# Mutating a nanobody against the Bdellovibrio serine protease spb1

Target (spb1, possibly a single domain of it): MKVLLLLISIGAFLGCARPDYISAQEWQRLNGNPLPANTCTGEFKALGICARLQWTKTPNSTEAQEFLLELQGDTSLFDDISIILWMPSMGHGSAPVKIEKLSATQYRITNVYFIMPGDWDVRMSLKKSGQTLDQLFIPLMVP

Starting nanobody (VHH, 113 residues): DVQLQASGGGSVQAGGSLRLSCVASQNLSDDTLMGWYRQVPGSQRERVALIINDITIYAGSVEGRFTISRDNAKNSIYLQMNNLKPEDSAVYYCRAYVGEDYWGQGTQVTVSS

Backbone model:
Amino acid sequence: MKVLLLLISIGAFLGCARPDYISAQEWQRLNGNPLPANTCTGEFKALGICARLQWTKTPNSTEAQEFLLELQGDTSLFDDISIILWMPSMGHGSAPVKIEKLSATQYRITNVYFIMPGDWDVRMSLKKSGQTLDQLFIPLMVP
Amino acid sequence: DVQLQASGGGSVQAGGSLRLSCVASQNLSDDTLMGWYRQVPGSQRERVALIINDITIYAGSVEGRFTISRDNAKNSIYLQMNNLKPEDSAVYYCRAYVGEDYWGQGTQVTVSS
């Protein structure tokens, strides 16, 4: 129990040094160069917020993945974000993702599991007081 | 295609009030995001207030002084501007987002000290 608490504490306390955790810099290195200032994966057009998704590995249907979500714009306009994985052609989703807010502009999204190959959306909604203010769908072909 | 007509601008002394109106050419539902933006020459257009359903959002510089409202019967939104300051001087534009942006032509507000 004390050893487990210490490991959890060291992971949280060190912030940067869990054995299986990589830094934001290393994450970006594995996924290529930073986006140019005028390049977004997509845009929340109602609020004018640019979204960039950077994956730890190429999306696939064999294992759970994760991505970093970086937002550019006035992030004070919303107080919550929801993200789901959806297959438009099949009319169903996947298991809930886990969303960890790292800062006002960065979120770590884990448990991203595309349960079968095909055309998927990453469907994101910006919310305030439980109400959707804006939506962005990022289409992906997942092998 | 949505057309927006903004009106109600004018000149006023600091501490005064103005009410801006924006009329849409067609019925827009409560879940249509609408708002007011302002621009001074040489600067980017900045958000002043947004409204969607019962949610209102204000720029920090106007919160407590400005109130956005909607009247669906008149296809209109309004901006009540109280306790006006010289830094509120700008061209005010109304906006509607219906899958894409629609902008009014703007109405000038001038606040003298």
């Amino acid at each position: 129990m004390k050893v487990l608490l210490l490991l959890i504490s060291i992971g949280a306390f060190l912030g940067c040094a869990r054995p299986d955790y990589i830094s934001a810099q290393e994450w970006q290195r594995l996924n290529g160069n930073p986006l140019p200032a005028n390049t977004c994966t997509g845009e929340f057009k109602a609020l004018g917020i640019c979204a960039r998704l950077q994956w730890t590995k190429t999306p696939n249907s064999t294992e759970a993945q994760e991505f970093l979500l970086e937002l550019q714009g006035d992030t004070s306009l919303f107080d919550d974000i929801s993200i789901i994985l959806w297959m438009p052609s099949m009319g169903h989703g996947s298991a809930p993702v886990k969303i960890e807010k790292l800062s006002a502009t960065q979120y770590r999204i884990t448990n991203v599991y595309f349960i079968m190959p095909g055309d998927w959306d990453v469907r994101m909604s910006l919310k305030k007081s439980g109400q959707t203010l804006d939506q962005l769908f990022i289409p992906l072909m997942v092998p | 295609d949505v057309q927006l007509q903004a009106s109600g601008g004018g000149s006023v002394q600091a501490g005064g009030s103005l009410r801006l109106s924006c009329v849409a050419s067609q019925n827009l539902s409560d879940d249509t995001l609408m708002g007011w933006y302002r621009q001074v020459p040489g600067s980017q257009r900045e958000r002043v207030a947004l409204i969607i359903n019962d949610i209102t959002i204000y720029a920090g510089s106007v919160e407590g002084r400005f109130t956005i409202s909607r009247d669906n019967a008149k296809n209109s939104i309004y901006l009540q501007m109280n306790n006006l300051k010289p830094e509120d001087s700008a061209v005010y534009y109304c906006r509607a987002y219906v899958g894409e942006d629609y902008w009014g032509q703007g109405t000038q507000v001038t606040v003298s000290s």

The site on the target takes in loop residues Lys45, Ala46, Leu47, Asp74 and Ser129, helix residue Leu77, and strand residues Lys128, Gln131, Thr132 and Leu133. Numbering is sequential along each chain, rather than by an antibody scheme.

Every structure and outcome here was computed, and nothing was measured. Each mutation was made in the nanobody, and each mutant was compared with the parent, meaning the best design up to that point. The starting nanobody had no reliable predicted binding mode.

## CDR2 and the target strands

Ile52Val + Asp54Thr ranked higher than the start and became the parent. The model now placed Val52 against target Leu133, while Thr54 hydrogen-bonded to target Gln131 through both backbone and side chain. A compact hydrophobic residue suits a leucine surface, and a neutral hydroxyl suits a glutamine amide, but this pair did not show which mutation mattered more.

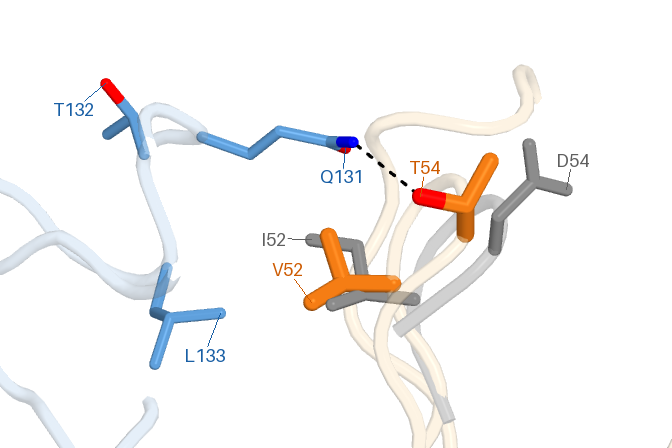
Ile52Val + Asp54Thr near target Gln131, Thr132 and Leu133, with old side chains in gray, new ones in orange and target residues in blue. Only one of the repeated predictions is pictured each time, with dashes for its possible hydrogen bonds; the discussion ignores those that don't recur across predictions.

Val52Trp ranked far lower. Valine had rested on target Leu133, whereas the tryptophan mutant could not be placed with confidence. The indole was probably too bulky for that space.

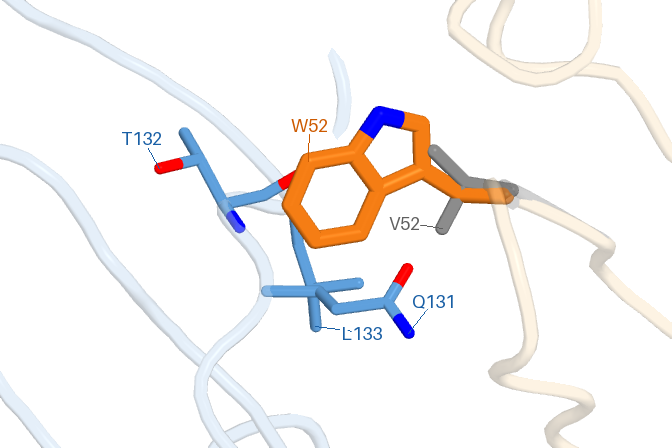
Val52Trp laid onto the parent's pose, beside target Gln131, Thr132 and Leu133.

With Ile55Glu + Arg95Val, predicted affinity fell sharply. In the parent, Ile55 lay against target Lys128, Gln131 and Leu133, and Arg95 in CDR3 hydrogen-bonded to the backbone of target Lys45 and Ala46. The mutant had no dependable pose. Either putting a charge on a packing surface or removing the arginine's hydrogen-bond donors could have been responsible.

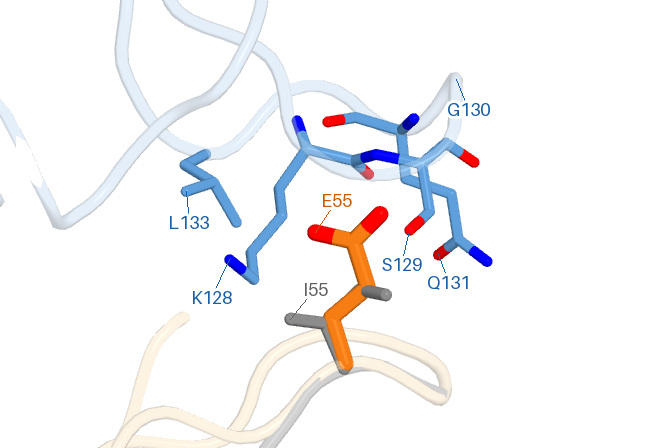
Ile55Glu laid onto the parent's pose, near target Lys128, Gln131 and Leu133.

Val52Leu underperformed in silico. The valine's contact with target Leu133 gave way to an uncertain pose. Leucine is also hydrophobic, but it is longer and branches farther from the backbone, so shape seemed to matter here.

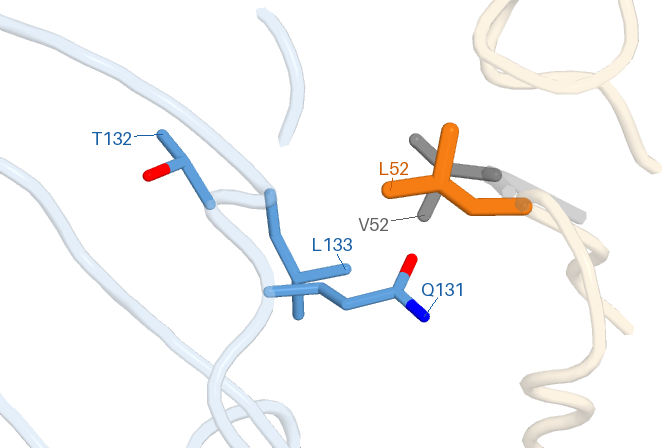
Val52Leu beside target Gln131, Thr132 and Leu133.

Ile57Pro was predicted to be very harmful. Ile57 had leaned on target Lys128, and with proline no convincing complex emerged. Proline removes a backbone NH and restricts the chain, so it may have distorted the end of CDR2 as well as giving up that contact.

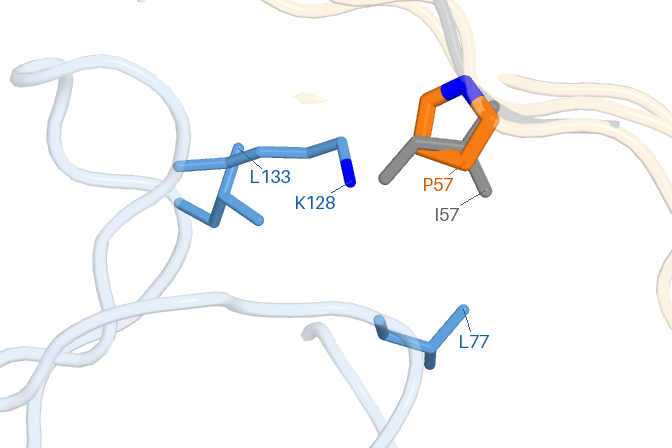
Ile57Pro laid onto the parent's pose, near target Leu77, Lys128 and Leu133.

## CDR1 and the neighboring CDR2 loop

Leu33Ile ranked lower. Leu33, in CDR1, only grazed target Ala46, Leu47 and Leu133, yet its isomer left the model unsure of the pose. Such light contacts did not readily explain the result.

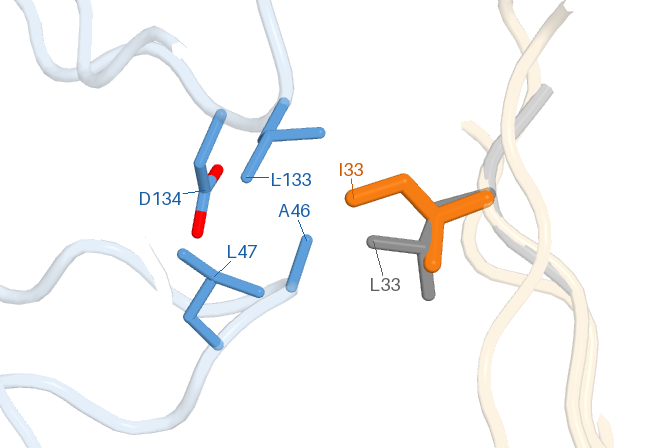
Leu33Ile laid onto the parent's pose, near target Ala46, Leu47 and Leu133.

Ile55Val outperformed the parent in silico and replaced it. Val55 kept the packing against target Lys128 and Gln131 but no longer reached Leu133, and a hydrogen bond from Thr54 to target Gln131 also disappeared. Those losses did not account for the gain, although a shorter side chain may have let the loop sit more comfortably.

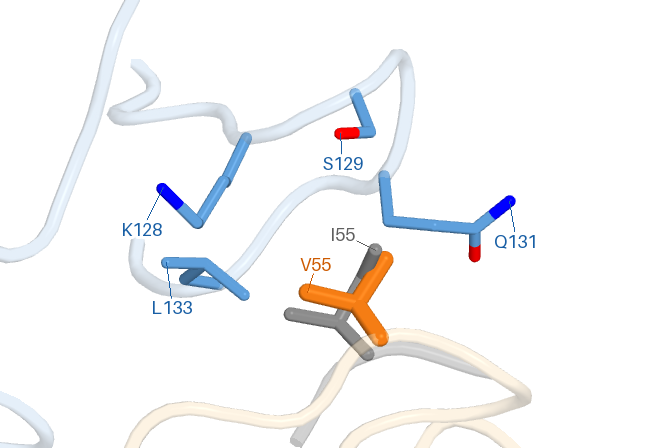
Ile55Val among target Lys128, Ser129, Gln131 and Leu133.

Leu33Trp + Asn53Thr ranked much lower. Leu33 had made only glancing contacts, while Asn53 both packed against and hydrogen-bonded to target Gln131. No trustworthy pose remained. Tryptophan may have crowded the interface, or threonine may have been too short to replace the amide, and the pair could not separate these possibilities.

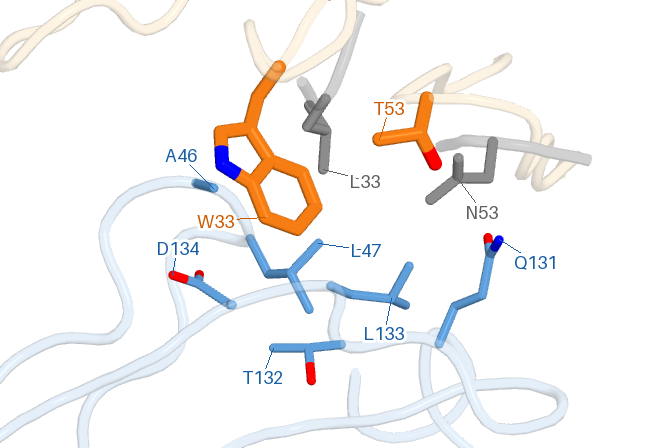
Leu33Trp + Asn53Thr near target Ala46, Leu47, Gln131 and Leu133.

## CDR3 and the target loop at Lys45 and Ala46

Predicted affinity fell with Tyr97Met. Methionine covered target Lys45 and Ala46 as tyrosine had, and new packing even appeared between Leu33 and target Ala46 and between Val55 and target Leu133. A flat, rigid ring may suit this loop better than a flexible chain, something the contacts alone would not have revealed.

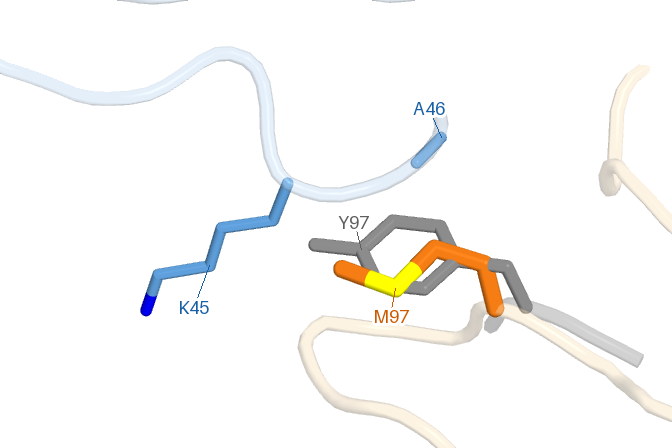
Tyr97Met against target Lys45 and Ala46.

Arg95Tyr underperformed badly in silico. Arg95 had packed on target Ala46 and hydrogen-bonded to the backbone of Lys45 and Ala46, and without it the pose was unresolved. A guanidinium on a long chain can reach backbone carbonyls in a way that tyrosine probably could not. This also fitted the earlier result with valine at 95.

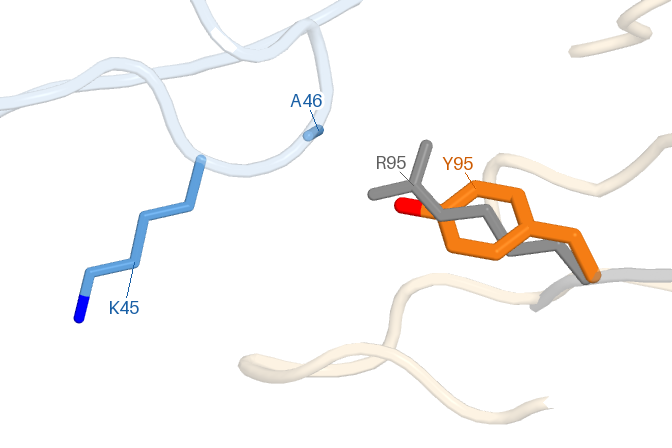
Arg95Tyr laid onto the parent's pose, beside target Lys45 and Ala46.

## Side chains around target Gln131, Leu133 and Ala46

Val52Leu, now on the parent carrying Val55, ranked far lower. Valine had still been packing on target Leu133, and leucine again left no well-defined complex. Shortening residue 55 had apparently not made room for a longer residue 52.

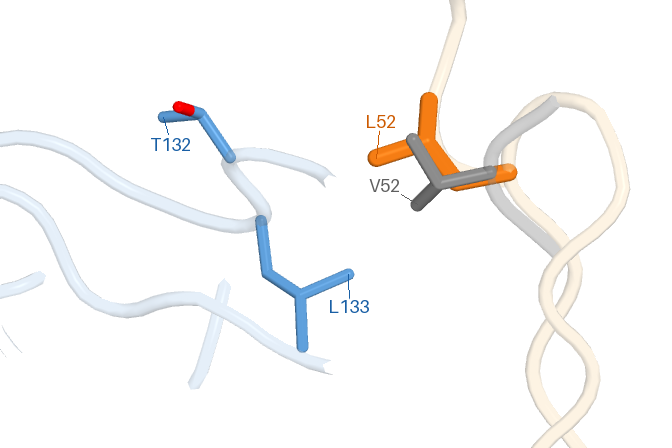
Val52Leu next to target Thr132 and Leu133.

Asn53Tyr + Thr56Ser was predicted to be harmful. Tyr53 still packed against target Gln131 but lacked the asparagine's hydrogen bond, and Ser56 lost the threonine's faint contact with target Lys128. The missing hydrogen bond was a plausible cause, though neither mutation was tested alone.

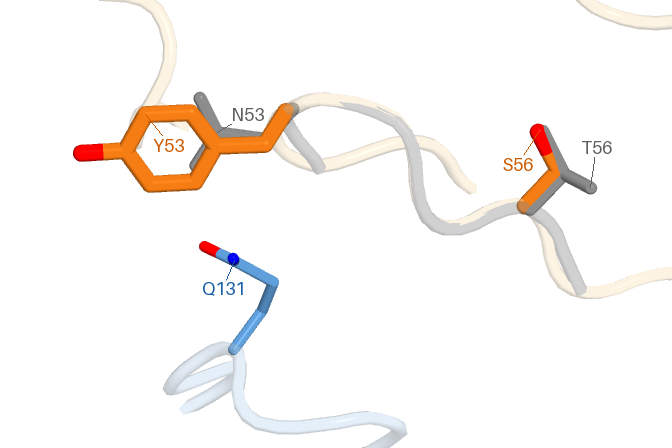
Asn53Tyr + Thr56Ser, with target Gln131.

Predicted affinity rose with Tyr97Phe, which became the parent. The ring lay on target Lys45 and Ala46 as before. The tyrosine hydroxyl had shown no hydrogen bond to the target, so removing it may have avoided the cost of partly burying an unpaired polar group while keeping the flat surface that methionine lacked.

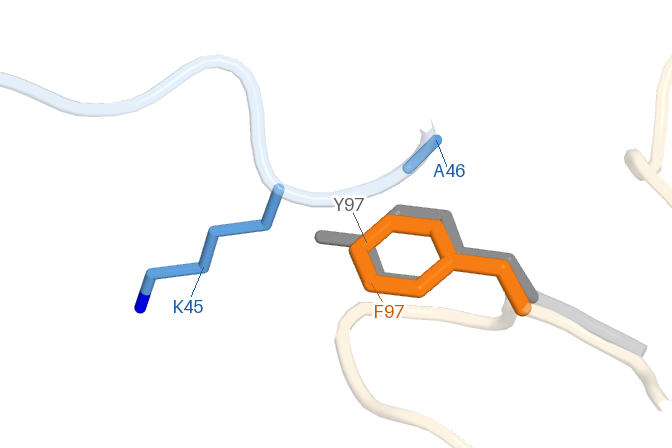
Tyr97Phe against target Lys45 and Ala46.

Val52Leu on the Phe97 parent ranked much lower. Here a pose was obtained: Val52 had packed on target Gln131 and Leu133, but Leu52 touched only Leu133. Leu33 gained contact with target Ala46, while Ile57 lost target Leu77. The longer side chain may have shifted CDR2 out of its preferred position.

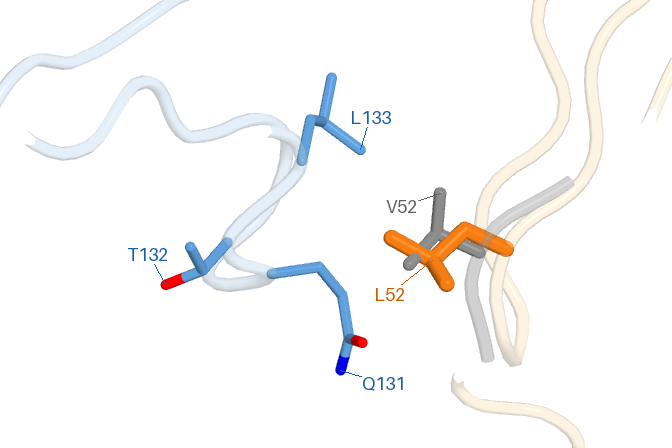
Val52Leu near target Gln131, Thr132 and Leu133.

Val52Ile + Val55Ile was predicted to be strongly harmful. Ile52 kept target Leu133 but lost Gln131, Ile55 packed on target Lys128 and Gln131 as valine had, and Thr54 regained a hydrogen bond to Gln131. That bond was evidently not enough. Restoring both starting isoleucines probably overfilled the interface, consistent with the other results at these positions, though each one's share was unknown.

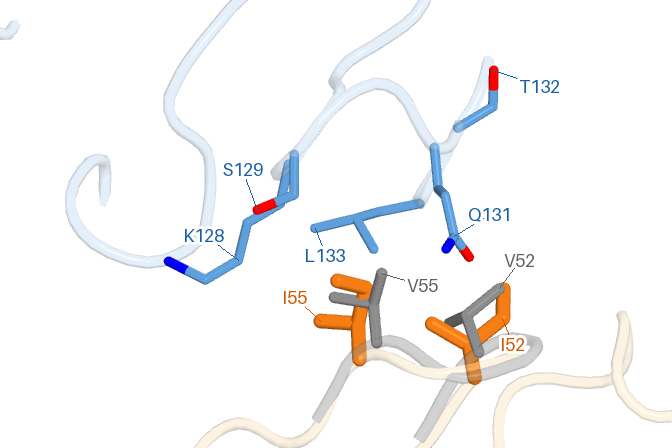
Val52Ile + Val55Ile near target Lys128, Gln131 and Leu133.

Val55Asp sent predicted affinity steeply down. Valine had packed against target Lys128 and Gln131, and the aspartate mutant had no credible pose. A nearby lysine can make an acid look attractive, but lysine also offers a long hydrocarbon stem. This position probably needed nonpolar packing, which would also fit the earlier mutant containing Glu55.

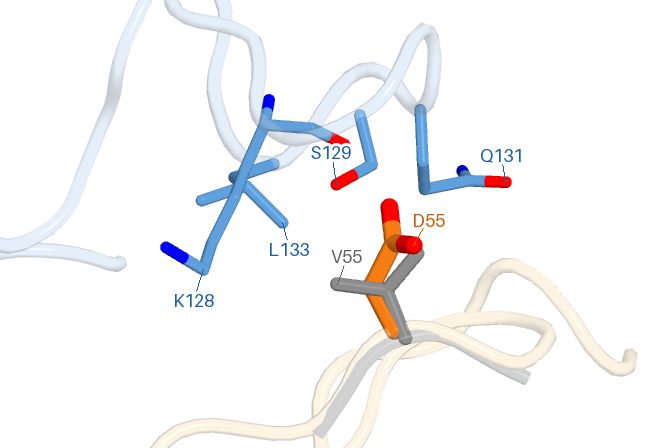
Val55Asp laid onto the parent's pose, near target Lys128, Gln131 and Leu133.

Leu50Gly + Phe97His ranked lower. Gly50, in CDR2, lost a marginal contact with target Leu47, while His97 still packed on target Lys45 and Ala46. The nanobody's framework Arg47 traded its salt bridge with target Asp74 for hydrogen bonds to the backbone of target Ala46 and Leu47. Ile57 lost target Lys128, and Leu33 gained target Ala46. The interface seemed to have rearranged, whether because of the gap left by glycine, the more polar ring, or both.

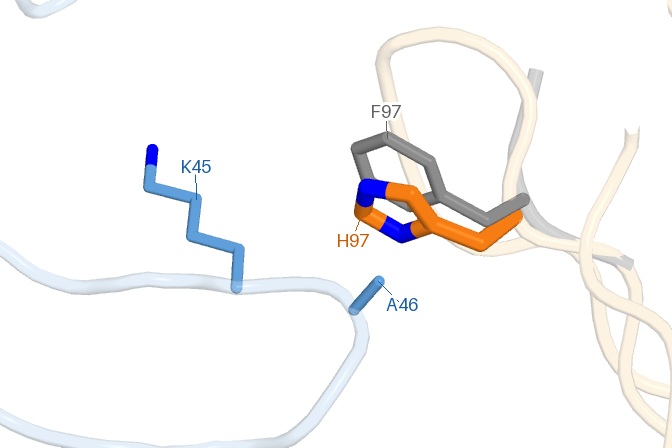
Phe97His beside target Lys45 and Ala46, with the parent laid onto the mutant's pose.

## The assembled interface

The best design carried Ile52Val + Asp54Thr + Ile55Val + Tyr97Phe. It ranked far higher than the start, and its predicted interface was moderately confident.

Its sequence: DVQLQASGGGSVQAGGSLRLSCVASQNLSDDTLMGWYRQVPGSQRERVALIVNTVTIYAGSVEGRFTISRDNAKNSIYLQMNNLKPEDSAVYYCRAFVGEDYWGQGTQVTVSS

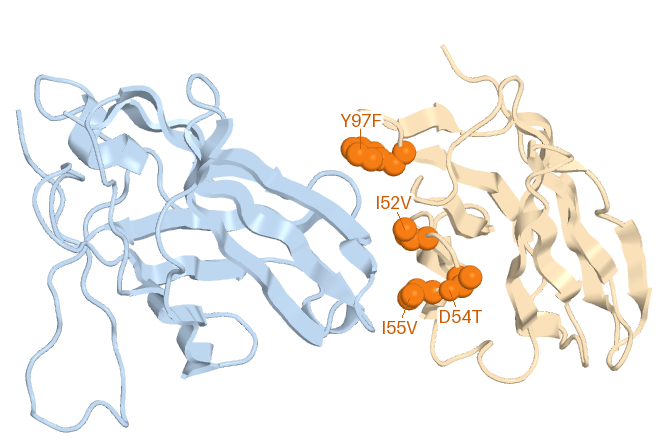
The whole final complex, with the target in pale blue, the nanobody in pale orange and side chains that differ from the start as orange spheres.

## What this target wants from a binder

Along the target strands, the predictions favored small, branched, nonpolar side chains: Val52 against Gln131 and Leu133, and Val55 against Lys128 and Gln131. Beside them, Asn53 supplied a hydrogen bond to target Gln131, and Ile57 spanned target Leu77 and Lys128. Thr54 was carried along, but its own contribution was never isolated.

At the target loop, they favored Arg95 as a donor to the Ala46 backbone and a nonpolar ring, Phe97, over Lys45 and Ala46. The nanobody's Arg47 added a salt bridge to target Asp74 and packed on Leu77, although it was never mutated.

The predictions argued against anything larger than valine at 52, an acid at 55, proline at 57, isoleucine or other untested assumptions of equivalence for Leu33, and losing Arg95. Extra contacts did not reliably raise the ranking, and the three improvements each involved trimming a side chain while leaving a nonpolar surface against the target.